Nanobody recognition of a nucleotidyltransferase domain

A loop phenylalanine offers a binder its aromatic ring on this nucleotidyltransferase domain-containing protein from an Alphaproteobacteria bacterium. Around it lie several aspartates, a strand edge and a partly hydrophobic helix. All structures and outcomes here are computed rather than measured, with each effect resting on a model's assessment of the predicted interface.

Target sequence: MHTISEPFEAARFAASVVRRHIPDPSYKVFLFGSRADGSAHERSDIDIGIEGPAPVASAILAAIEDDLEEAPTLYSFDFVDFSRLPEKVRQVAQTRTSL

Starting nanobody: QVQLQESGGGLVEAGGSLRLSCLGSGLNFKILIMGWFRQAPGKEREFVASIIMSSGRTNYADSVKGRFTISRDNAKNTVYLQMSSLKPEDTAVYYCAGAVSGQPVVWGQGTQVTVSS

Computed backbone of the complex, before any changes:
Amino acid sequence: MHTISEPFEAARFAASVVRRHIPDPSYKVFLFGSRADGSAHERSDIDIGIEGPAPVASAILAAIEDDLEEAPTLYSFDFVDFSRLPEKVRQVAQTRTSL
Amino acid sequence: QVQLQESGGGLVEAGGSLRLSCLGSGLNFKILIMGWFRQAPGKEREFVASIIMSSGRTNYADSVKGRFTISRDNAKNTVYLQMSSLKPEDTAVYYCAGAVSGQPVVWGQGTQVTVSS
Repeated sequence: MHTISEPFEAARFAASVVRRHIPDPSYKVFLFGSRADGSAHERSDIDIGIEGPAPVASAILAAIEDDLEEAPTLYSFDFVDFSRLPEKVRQVAQTRTSL
Repeated sequence: QVQLQESGGGLVEAGGSLRLSCLGSGLNFKILIMGWFRQAPGKEREFVASIIMSSGRTNYADSVKGRFTISRDNAKNTVYLQMSSLKPEDTAVYYCAGAVSGQPVVWGQGTQVTVSS
């Protein structure tokens, strides 16, 4: 069993968890926030965005959260369904790293 | 469950200043993006400003650029809106909204700002 110590590798692992629950390829999964725009420090959380044609059901969001708690990494994940945000709010996260 | 509560609204003369606060409260939550919106009577709610809590990156509506500043205090789960050079057209109910990790967007109840000429 390998513990994930690299933050981008941890982010890719988180994206794989999201895609297991949301297999529709029209949904994008990406890093945003400090890890995407270069302002992160060593201990910064990993902010994951999810964006697609429709809001993600609350039960699916909860299942993703449960699986991410079991991730083999010391990083904390936070995630937001951008599909529920007004377009002008989404614009604050223009710097994104596709996962 | 996350609740957002605005404060700091009131009556101010044109050219004056106000500082709004939005406090997030609840158990075991993380707010990733905070935003301010406003709604004048008979108008649709419009975007004012937003901030990414982790990085501090901001976005503003054109109508408030240079006059309003959004900032955050992550230790207090609080964002602020410093409003300067206020105009009568800034009169509205101001709402904060938060994108909470793993949850739908949460809205506050709003705080009234009235700018008299």

Numbering runs sequentially along each chain and follows no antibody scheme. Initially, the binder's Leu32, Ile33 and Ile52 gather around the target's Phe32, and its Gly102 pairs backbone to backbone with the target's Phe79. Each round makes substitutions in the baseline, the best binder so far.

1. With I52Y+S54A in CDR2, predicted affinity decreases. Alanine lacks the hydroxyl of the binder's Ser54, and hydrogen bonds from this position to the target's Asp47 and Ser34 backbone disappear. Tyr52 takes over the bond to Asp47, but the binder's Leu32 and Ile33 both leave the target's Phe32, suggesting that the larger ring disturbs their packing. The starting design remains the baseline.

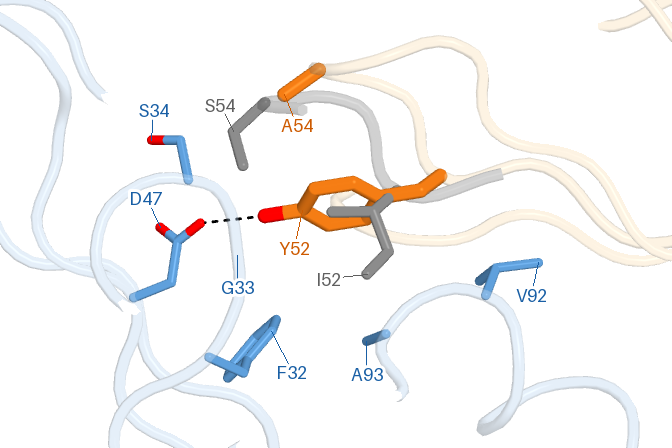
I52Y+S54A near the target's Phe32, Ser34 and Asp47, with old side chains gray, new ones orange and target residues blue. Here and below, any dashes link polar atoms that lie close in one sampled model; only those that persist from model to model count as bonds in the text.

2. L32V+S50N, in CDR1 and CDR2, is expected to help. The binder's shorter Val32 gives up the target's Phe79 but retains Phe32, Asp78 and Val80. Where Ser50 only grazed the target's helix, Asn50 hydrogen-bonds to the Val89 backbone and rests against Val92. The amide's extra reach plausibly explains the gain, although neither substitution is tested alone. Both enter the baseline.

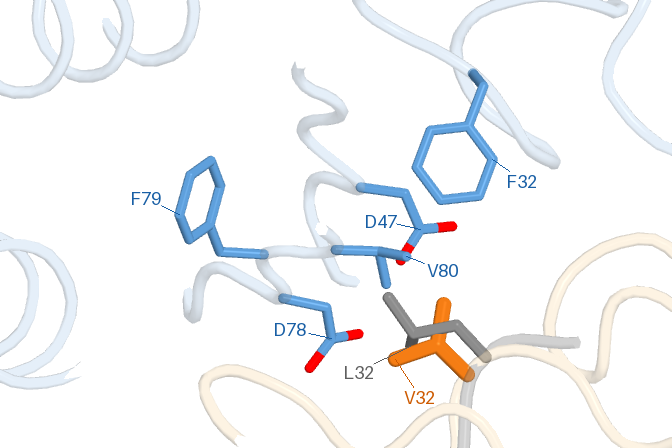
L32V beside the target's Phe32, Asp78, Phe79 and Val80.

3. I33H+N50L sharply decreases predicted affinity, and the model finds no reliable binding arrangement. In the baseline, the binder's Ile33 contacts the target's Phe32, Phe82 and Val92, greasy surroundings that may suit a polar histidine poorly. A leucine side chain also cannot reproduce Asn50's hydrogen bond. The pair is discarded.

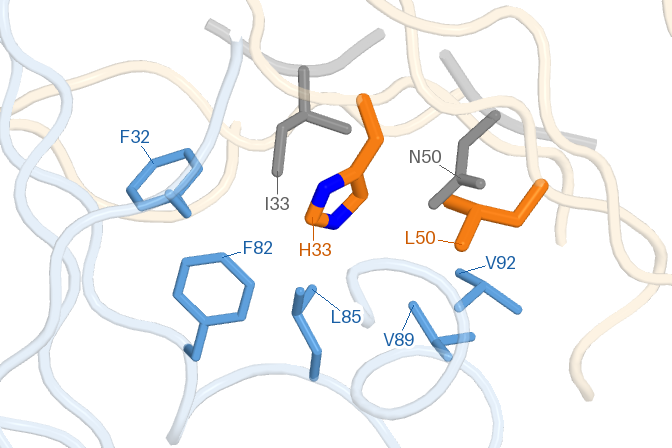
I33H+N50L among the target's Phe32, Phe82, Val89 and Val92.

4. K30R+I52R is expected to hurt greatly, again leaving the complex too uncertain for its contacts to be read. Arginine preserves the charge with which the binder's Lys30 meets the target's Asp45 and Asp78. The likelier problem is Arg52, which brings a long, charged group to where isoleucine fitted against the target's Phe32, Gly33, Val92 and Ala93. The baseline stands.

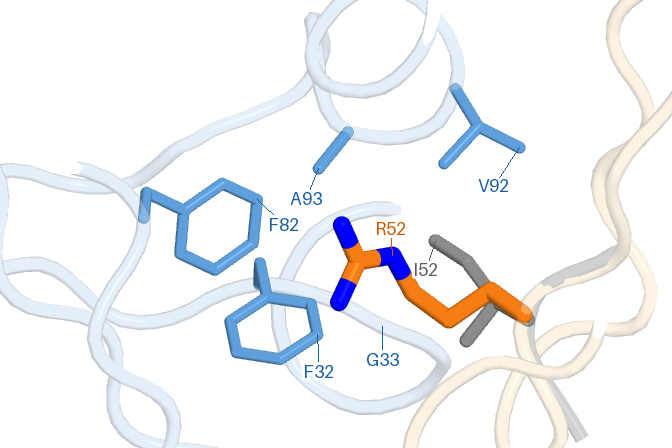
I52R, laid onto the earlier design's pose, near the target's Phe32, Gly33, Val92 and Ala93.

5. For S101V+G102Y in CDR3, predicted affinity decreases steeply. The binder's Tyr102 keeps the backbone pairing with the target's Phe79 and adds contacts with Ile64, Glu65 and Leu68. However, Val101 loses serine's hydrogen bond to the Phe79 backbone, and the binder's Ile33 and Ile52 withdraw from the target's Phe32. New contacts at the edge apparently fail to repay losses at the center. Neither substitution is kept.

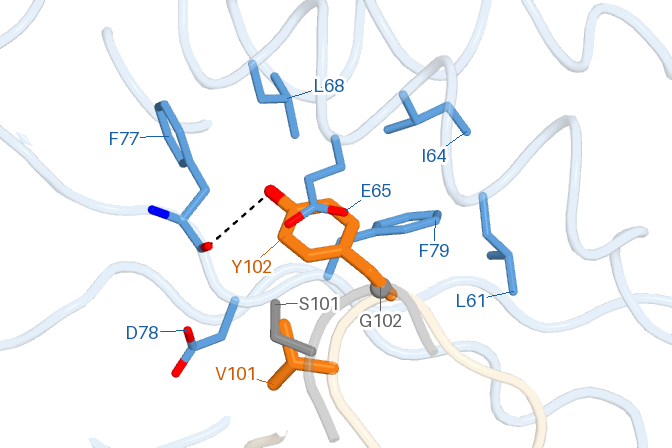
S101V+G102Y with the target's Ile64, Glu65, Leu68, Asp78 and Phe79.

6. R57S+P104S increases predicted affinity. In CDR2, Ser57 trades arginine's salt bridge with the target's Asp37 for a hydrogen bond and gives up contact with Val92. In CDR3, Pro104 scarcely met the target, whereas Ser104 hydrogen-bonds to its Arg84. That new bond may contribute, and the salt bridge appears dispensable. This variant becomes the baseline.

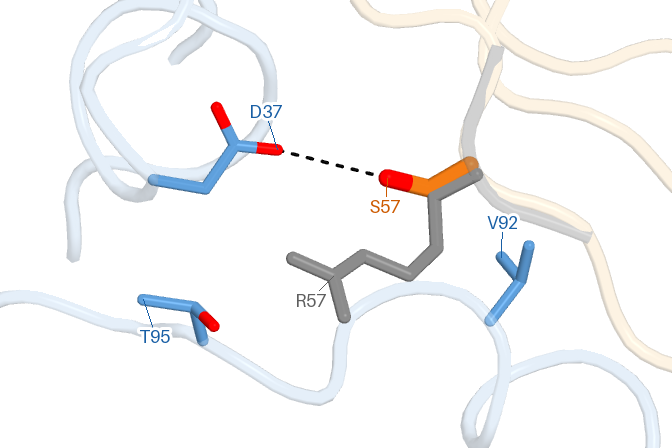
R57S near the target's Asp37, Val92 and Thr95.

7. A large decrease in predicted affinity follows S57D+N59K+S101G. The binder's Asp57 sets a negative charge beside the target's Asp37, probably replacing a hydrogen bond with repulsion. Lys59 lacks asparagine's bond to the target's Lys88 backbone, and Gly101 lacks serine's bond to its Phe79 backbone. Any of these losses could matter, and all three substitutions are dropped.

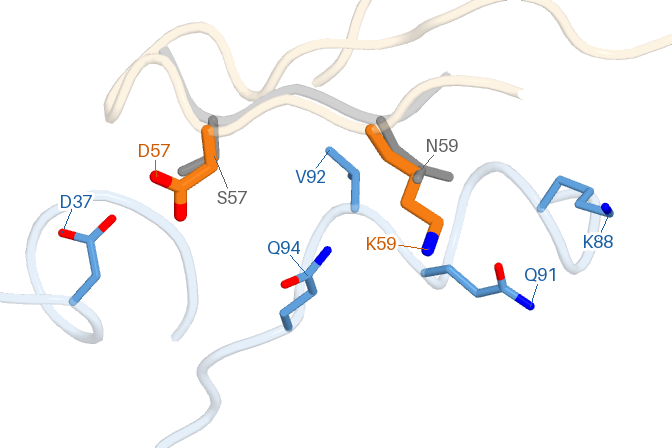
S57D+N59K near the target's Asp37, Lys88, Gln91 and Val92.

8. I33F+N50L is expected to hurt severely. The binder's Phe33 reaches the target's Val80, Phe82, Leu85 and Val89, but abandons Phe32 and Val92. Leu50 still touches the target's Val92, without the bond to the Val89 backbone. The binder's Ile52 also loses the target's Phe32, so the added hydrophobic bulk seems to rearrange the core. The baseline is unchanged.

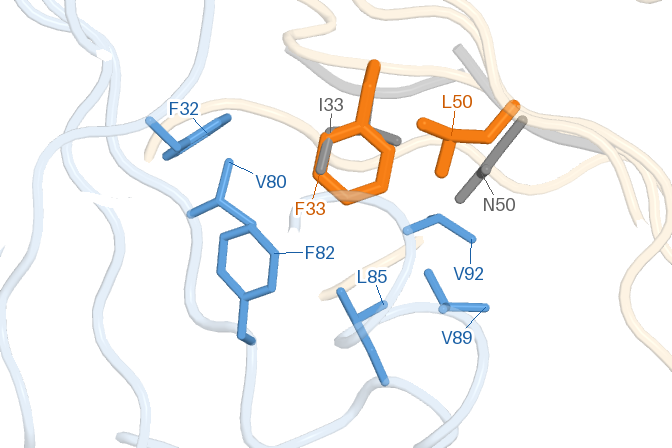
I33F+N50L among the target's Phe32, Val80, Phe82, Leu85, Val89 and Val92.

9. Under I52V+N59S, predicted affinity decreases markedly. The binder's Val52, one carbon smaller than isoleucine, holds the target's Phe32 and Val92 but misses Gly33 and Ala93. Ser59 loses both the bond to the target's Lys88 backbone and the contact with Gln91. Both side chains appear too short, and neither is adopted.

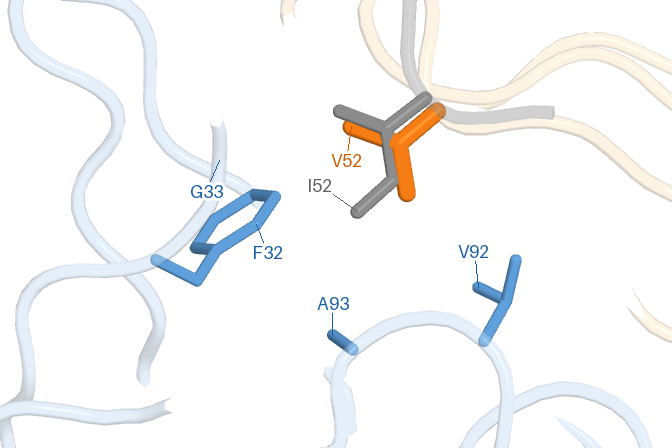
I52V facing the target's Phe32, Gly33, Val92 and Ala93.

10. K30R+S57F decreases predicted affinity. In CDR1, Arg30 maintains the salt bridge to the target's Asp78 and adds a bond to its Phe77 backbone. Phe57 leans on the target's Val92 but cannot hydrogen-bond to Asp37, and the binder's Ser104 loses its bond to Arg84. The missing polar contacts may outweigh the additions. The baseline stays.

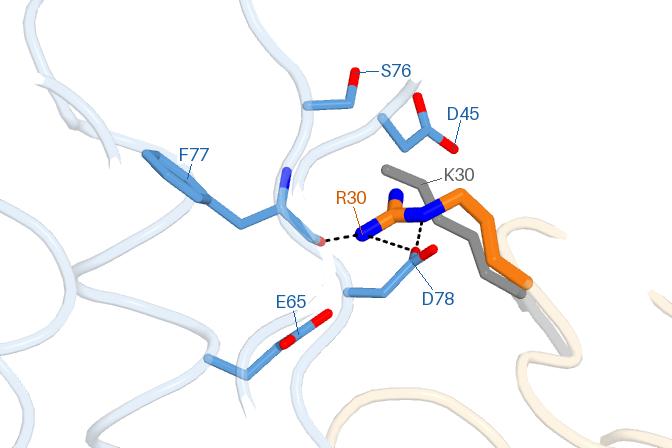
K30R near the target's Asp45, Phe77 and Asp78.

11. I33V+S54W is expected to hurt badly, and no dependable complex emerges. Valine shortens a binder side chain that contacted the target's Phe32 and Val92. Tryptophan puts a large ring where Ser54 bonded to the target's Ser34 and Asp47. Crowding is a reasonable guess, though no contacts are available to confirm it. Both substitutions are set aside.

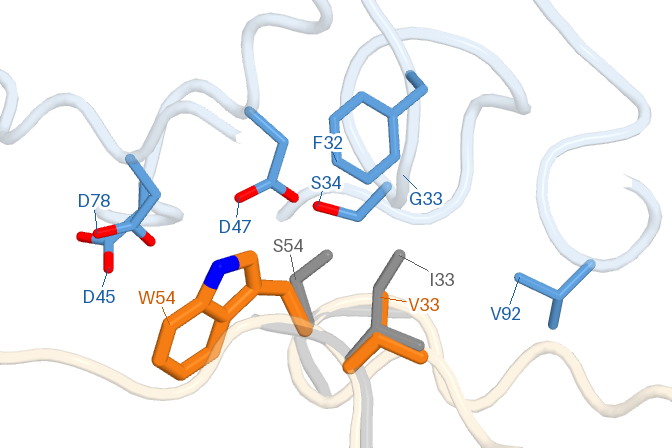
I33V+S54W, laid onto the earlier design's pose, near the target's Phe32, Ser34, Asp47 and Val92.

12. With K30L+S55L, predicted affinity decreases greatly. The binder's Leu30 still touches the target's Asp78 but has no charge for a salt bridge. Leu55 keeps serine's contacts with the target's Gly33 and Ser34 and extends to Asp37, while the neighboring binder Ser54 loses its bond to Ser34. Both leucines face carboxylates, which probably favor polar partners. Neither is retained.

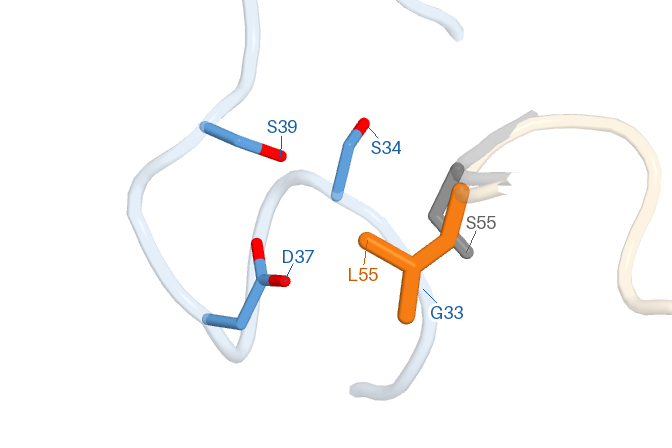
S55L beside the target's Gly33, Ser34 and Asp37.

13. S55D+S104F is expected to hurt. The binder's Asp55 brings a like charge close to the target's Asp37, and Ser57 loses its bond to that residue. Phe104 lies against the target's Arg84 in place of serine's hydrogen bond. Repulsion near Asp37 is a plausible cause, echoing round 7. The baseline holds.

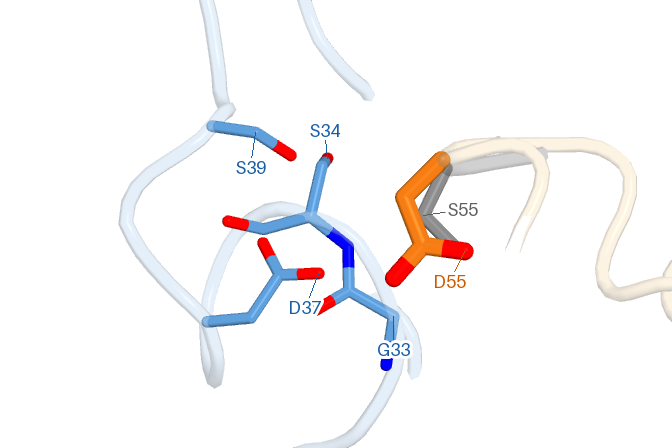
S55D beside the target's Gly33, Ser34 and Asp37.

14. I52L+S55I+G102S produces a steep decrease in predicted affinity. The binder's Leu52 misses the target's Gly33 and Ala93, suggesting that shape matters here as well as size. Ile55 reaches the target's Asp37, while binder Ser54 and Ser57 lose their bonds to Ser34 and Asp37, respectively. Ser102 preserves the backbone pairing and adds a bond to the target's Glu65, apparently too little compensation. None is carried forward.

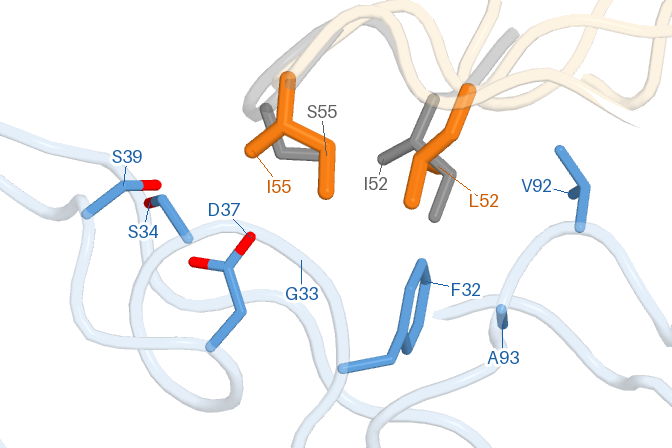
I52L+S55I near the target's Phe32, Gly33, Ser34, Asp37 and Ala93.

15. Predicted affinity decreases with S54N+S104W. The binder's Asn54 reproduces serine's bonds to the target's Ser34 and Asp47. Trp104 contacts the target's Ser58 and Arg84 but forfeits the hydrogen bond to the latter. That loss may matter, although the contacts do not clearly explain the result. The baseline keeps both serines.

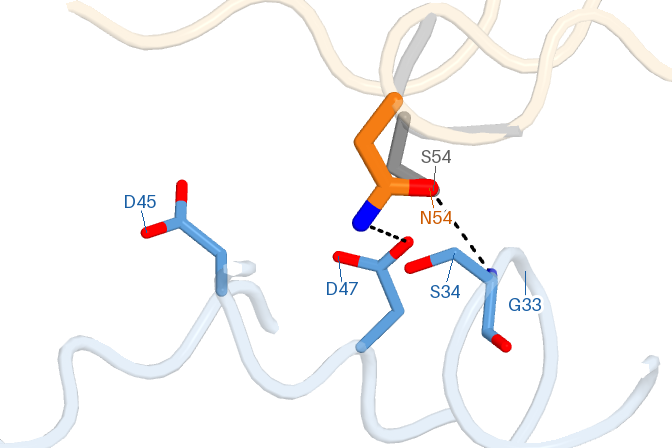
S54N near the target's Ser34, Asp45 and Asp47.

16. S101T+G102P is also expected to hurt. Proline has no backbone NH and restricts the loop, and both binder positions lose their bonds to the target's Phe79. The binder's Gln103 partly fills in, bonding to the target's Glu65 and Phe79 backbone, which may limit the damage. Ser104 loses its bond to the target's Arg84. The pair is dropped.

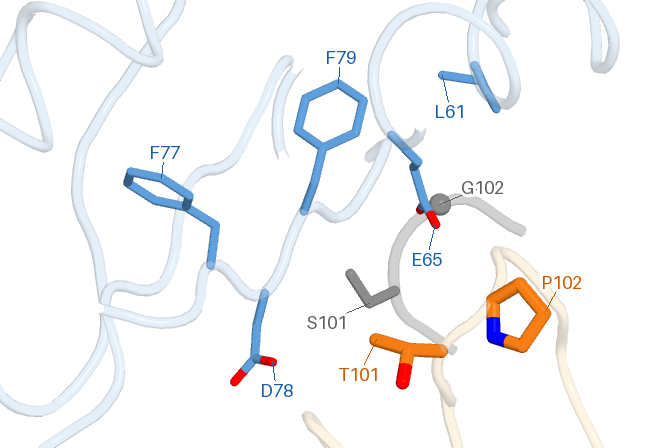
S101T+G102P along the target's Glu65, Asp78 and Phe79.

17. With G56P+S57Q+V105L, predicted affinity increases. The binder's Gln57 keeps the bond to the target's Asp37 and also reaches the backbone of Gln94 and Thr95. Pro56 makes little contact but may stiffen CDR2, where Ser55 and Thr58 gain bonds to the target's Asp37 and Gln94, respectively. In CDR3, Leu105 settles against the target's Leu85 and Pro86, whereas valine only brushed Leu85. The three share the credit and enter the baseline.

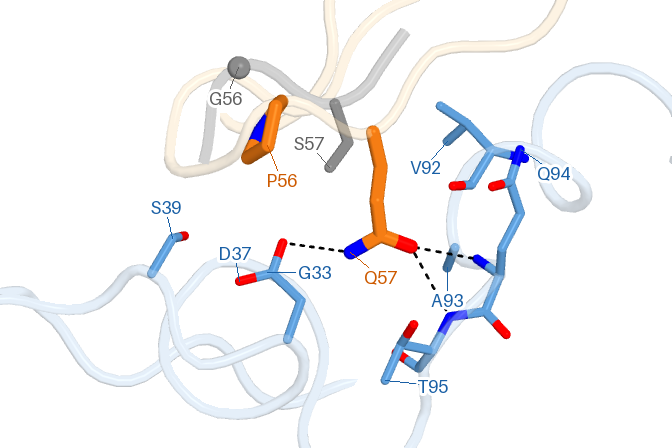
G56P+S57Q near the target's Asp37, Ser39, Gln94 and Thr95.

18. Q57T+S104P decreases predicted affinity substantially. The binder's Thr57 still bonds to the target's Asp37 and touches Val92, but seems too short to reach Gln94 and Thr95. Restoring Pro104 replaces the hydrogen bond to the target's Arg84 with simple contact. These losses fit a preference for well-placed polar groups, and the baseline stands.

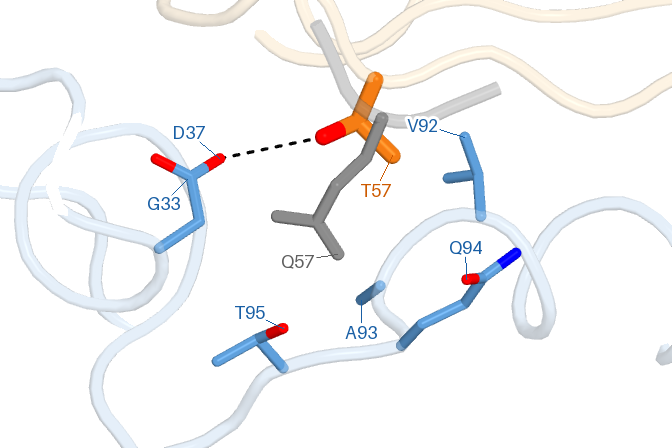
Q57T near the target's Asp37, Val92, Gln94 and Thr95.

19. S54K+G102L+S104F is expected to hurt greatly. The binder's Lys54 forms a salt bridge with the target's Asp45 but surrenders the bonds to Ser34 and Asp47. Leu102 keeps the backbone pairing and adds contacts with the target's Leu61 and Glu65. Phe104 loses the bond to the target's Arg84, and binder Ile33 leaves Phe32. The new contacts apparently cannot replace the old, so the variant is discarded.

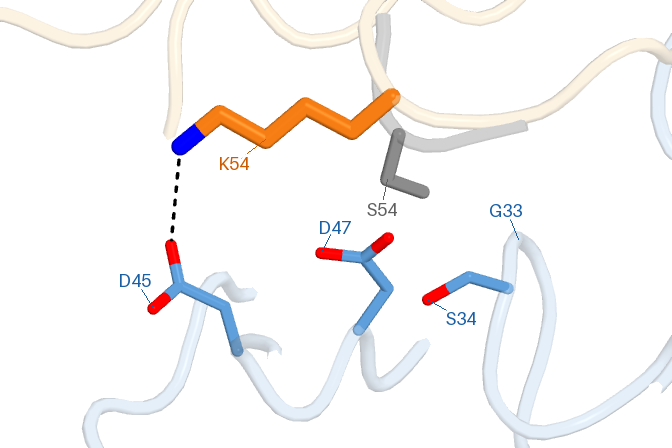
S54K near the target's Ser34, Asp45 and Asp47.

The best design is the round 17 baseline, carrying L32V+S50N+G56P+S57Q+P104S+V105L relative to the start. Its predicted affinity is far higher, and its interface is modelled with confidence.

Final nanobody: QVQLQESGGGLVEAGGSLRLSCLGSGLNFKIVIMGWFRQAPGKEREFVANIIMSSPQTNYADSVKGRFTISRDNAKNTVYLQMSSLKPEDTAVYYCAGAVSGQSLVWGQGTQVTVSS

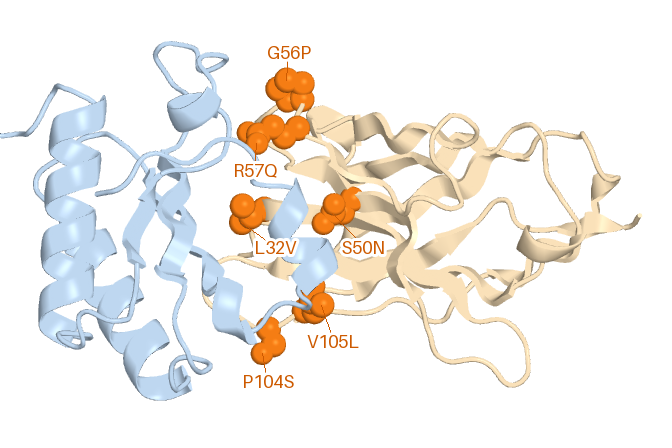
The final complex, with the target pale blue, the binder pale orange and side chains that differ from the start as orange spheres.

Because substitutions always come in groups, preferences at single positions are inferences. The predictions favor a compact aliphatic core of binder Val32, Ile33 and Ile52 around the target's Phe32. Along the target's helix, they favor Asn50 and Asn59 for backbone hydrogen bonds, supported by the framework's Phe37 and Phe47, with Leu105 covering the nearby target Leu85 and Pro86.

For the target's acidic patch, they favor neutral donors at binder Ser54, Ser55 and Gln57, and a positive charge at Lys30. In CDR3, they favor Ser101 and Gly102 along the target's Phe79, with Ser104 meeting its Arg84. They disfavor negative charge near the target's Asp37, reshaping the binder's two isoleucines, and bulky side chains that add contact at the expense of existing hydrogen bonds.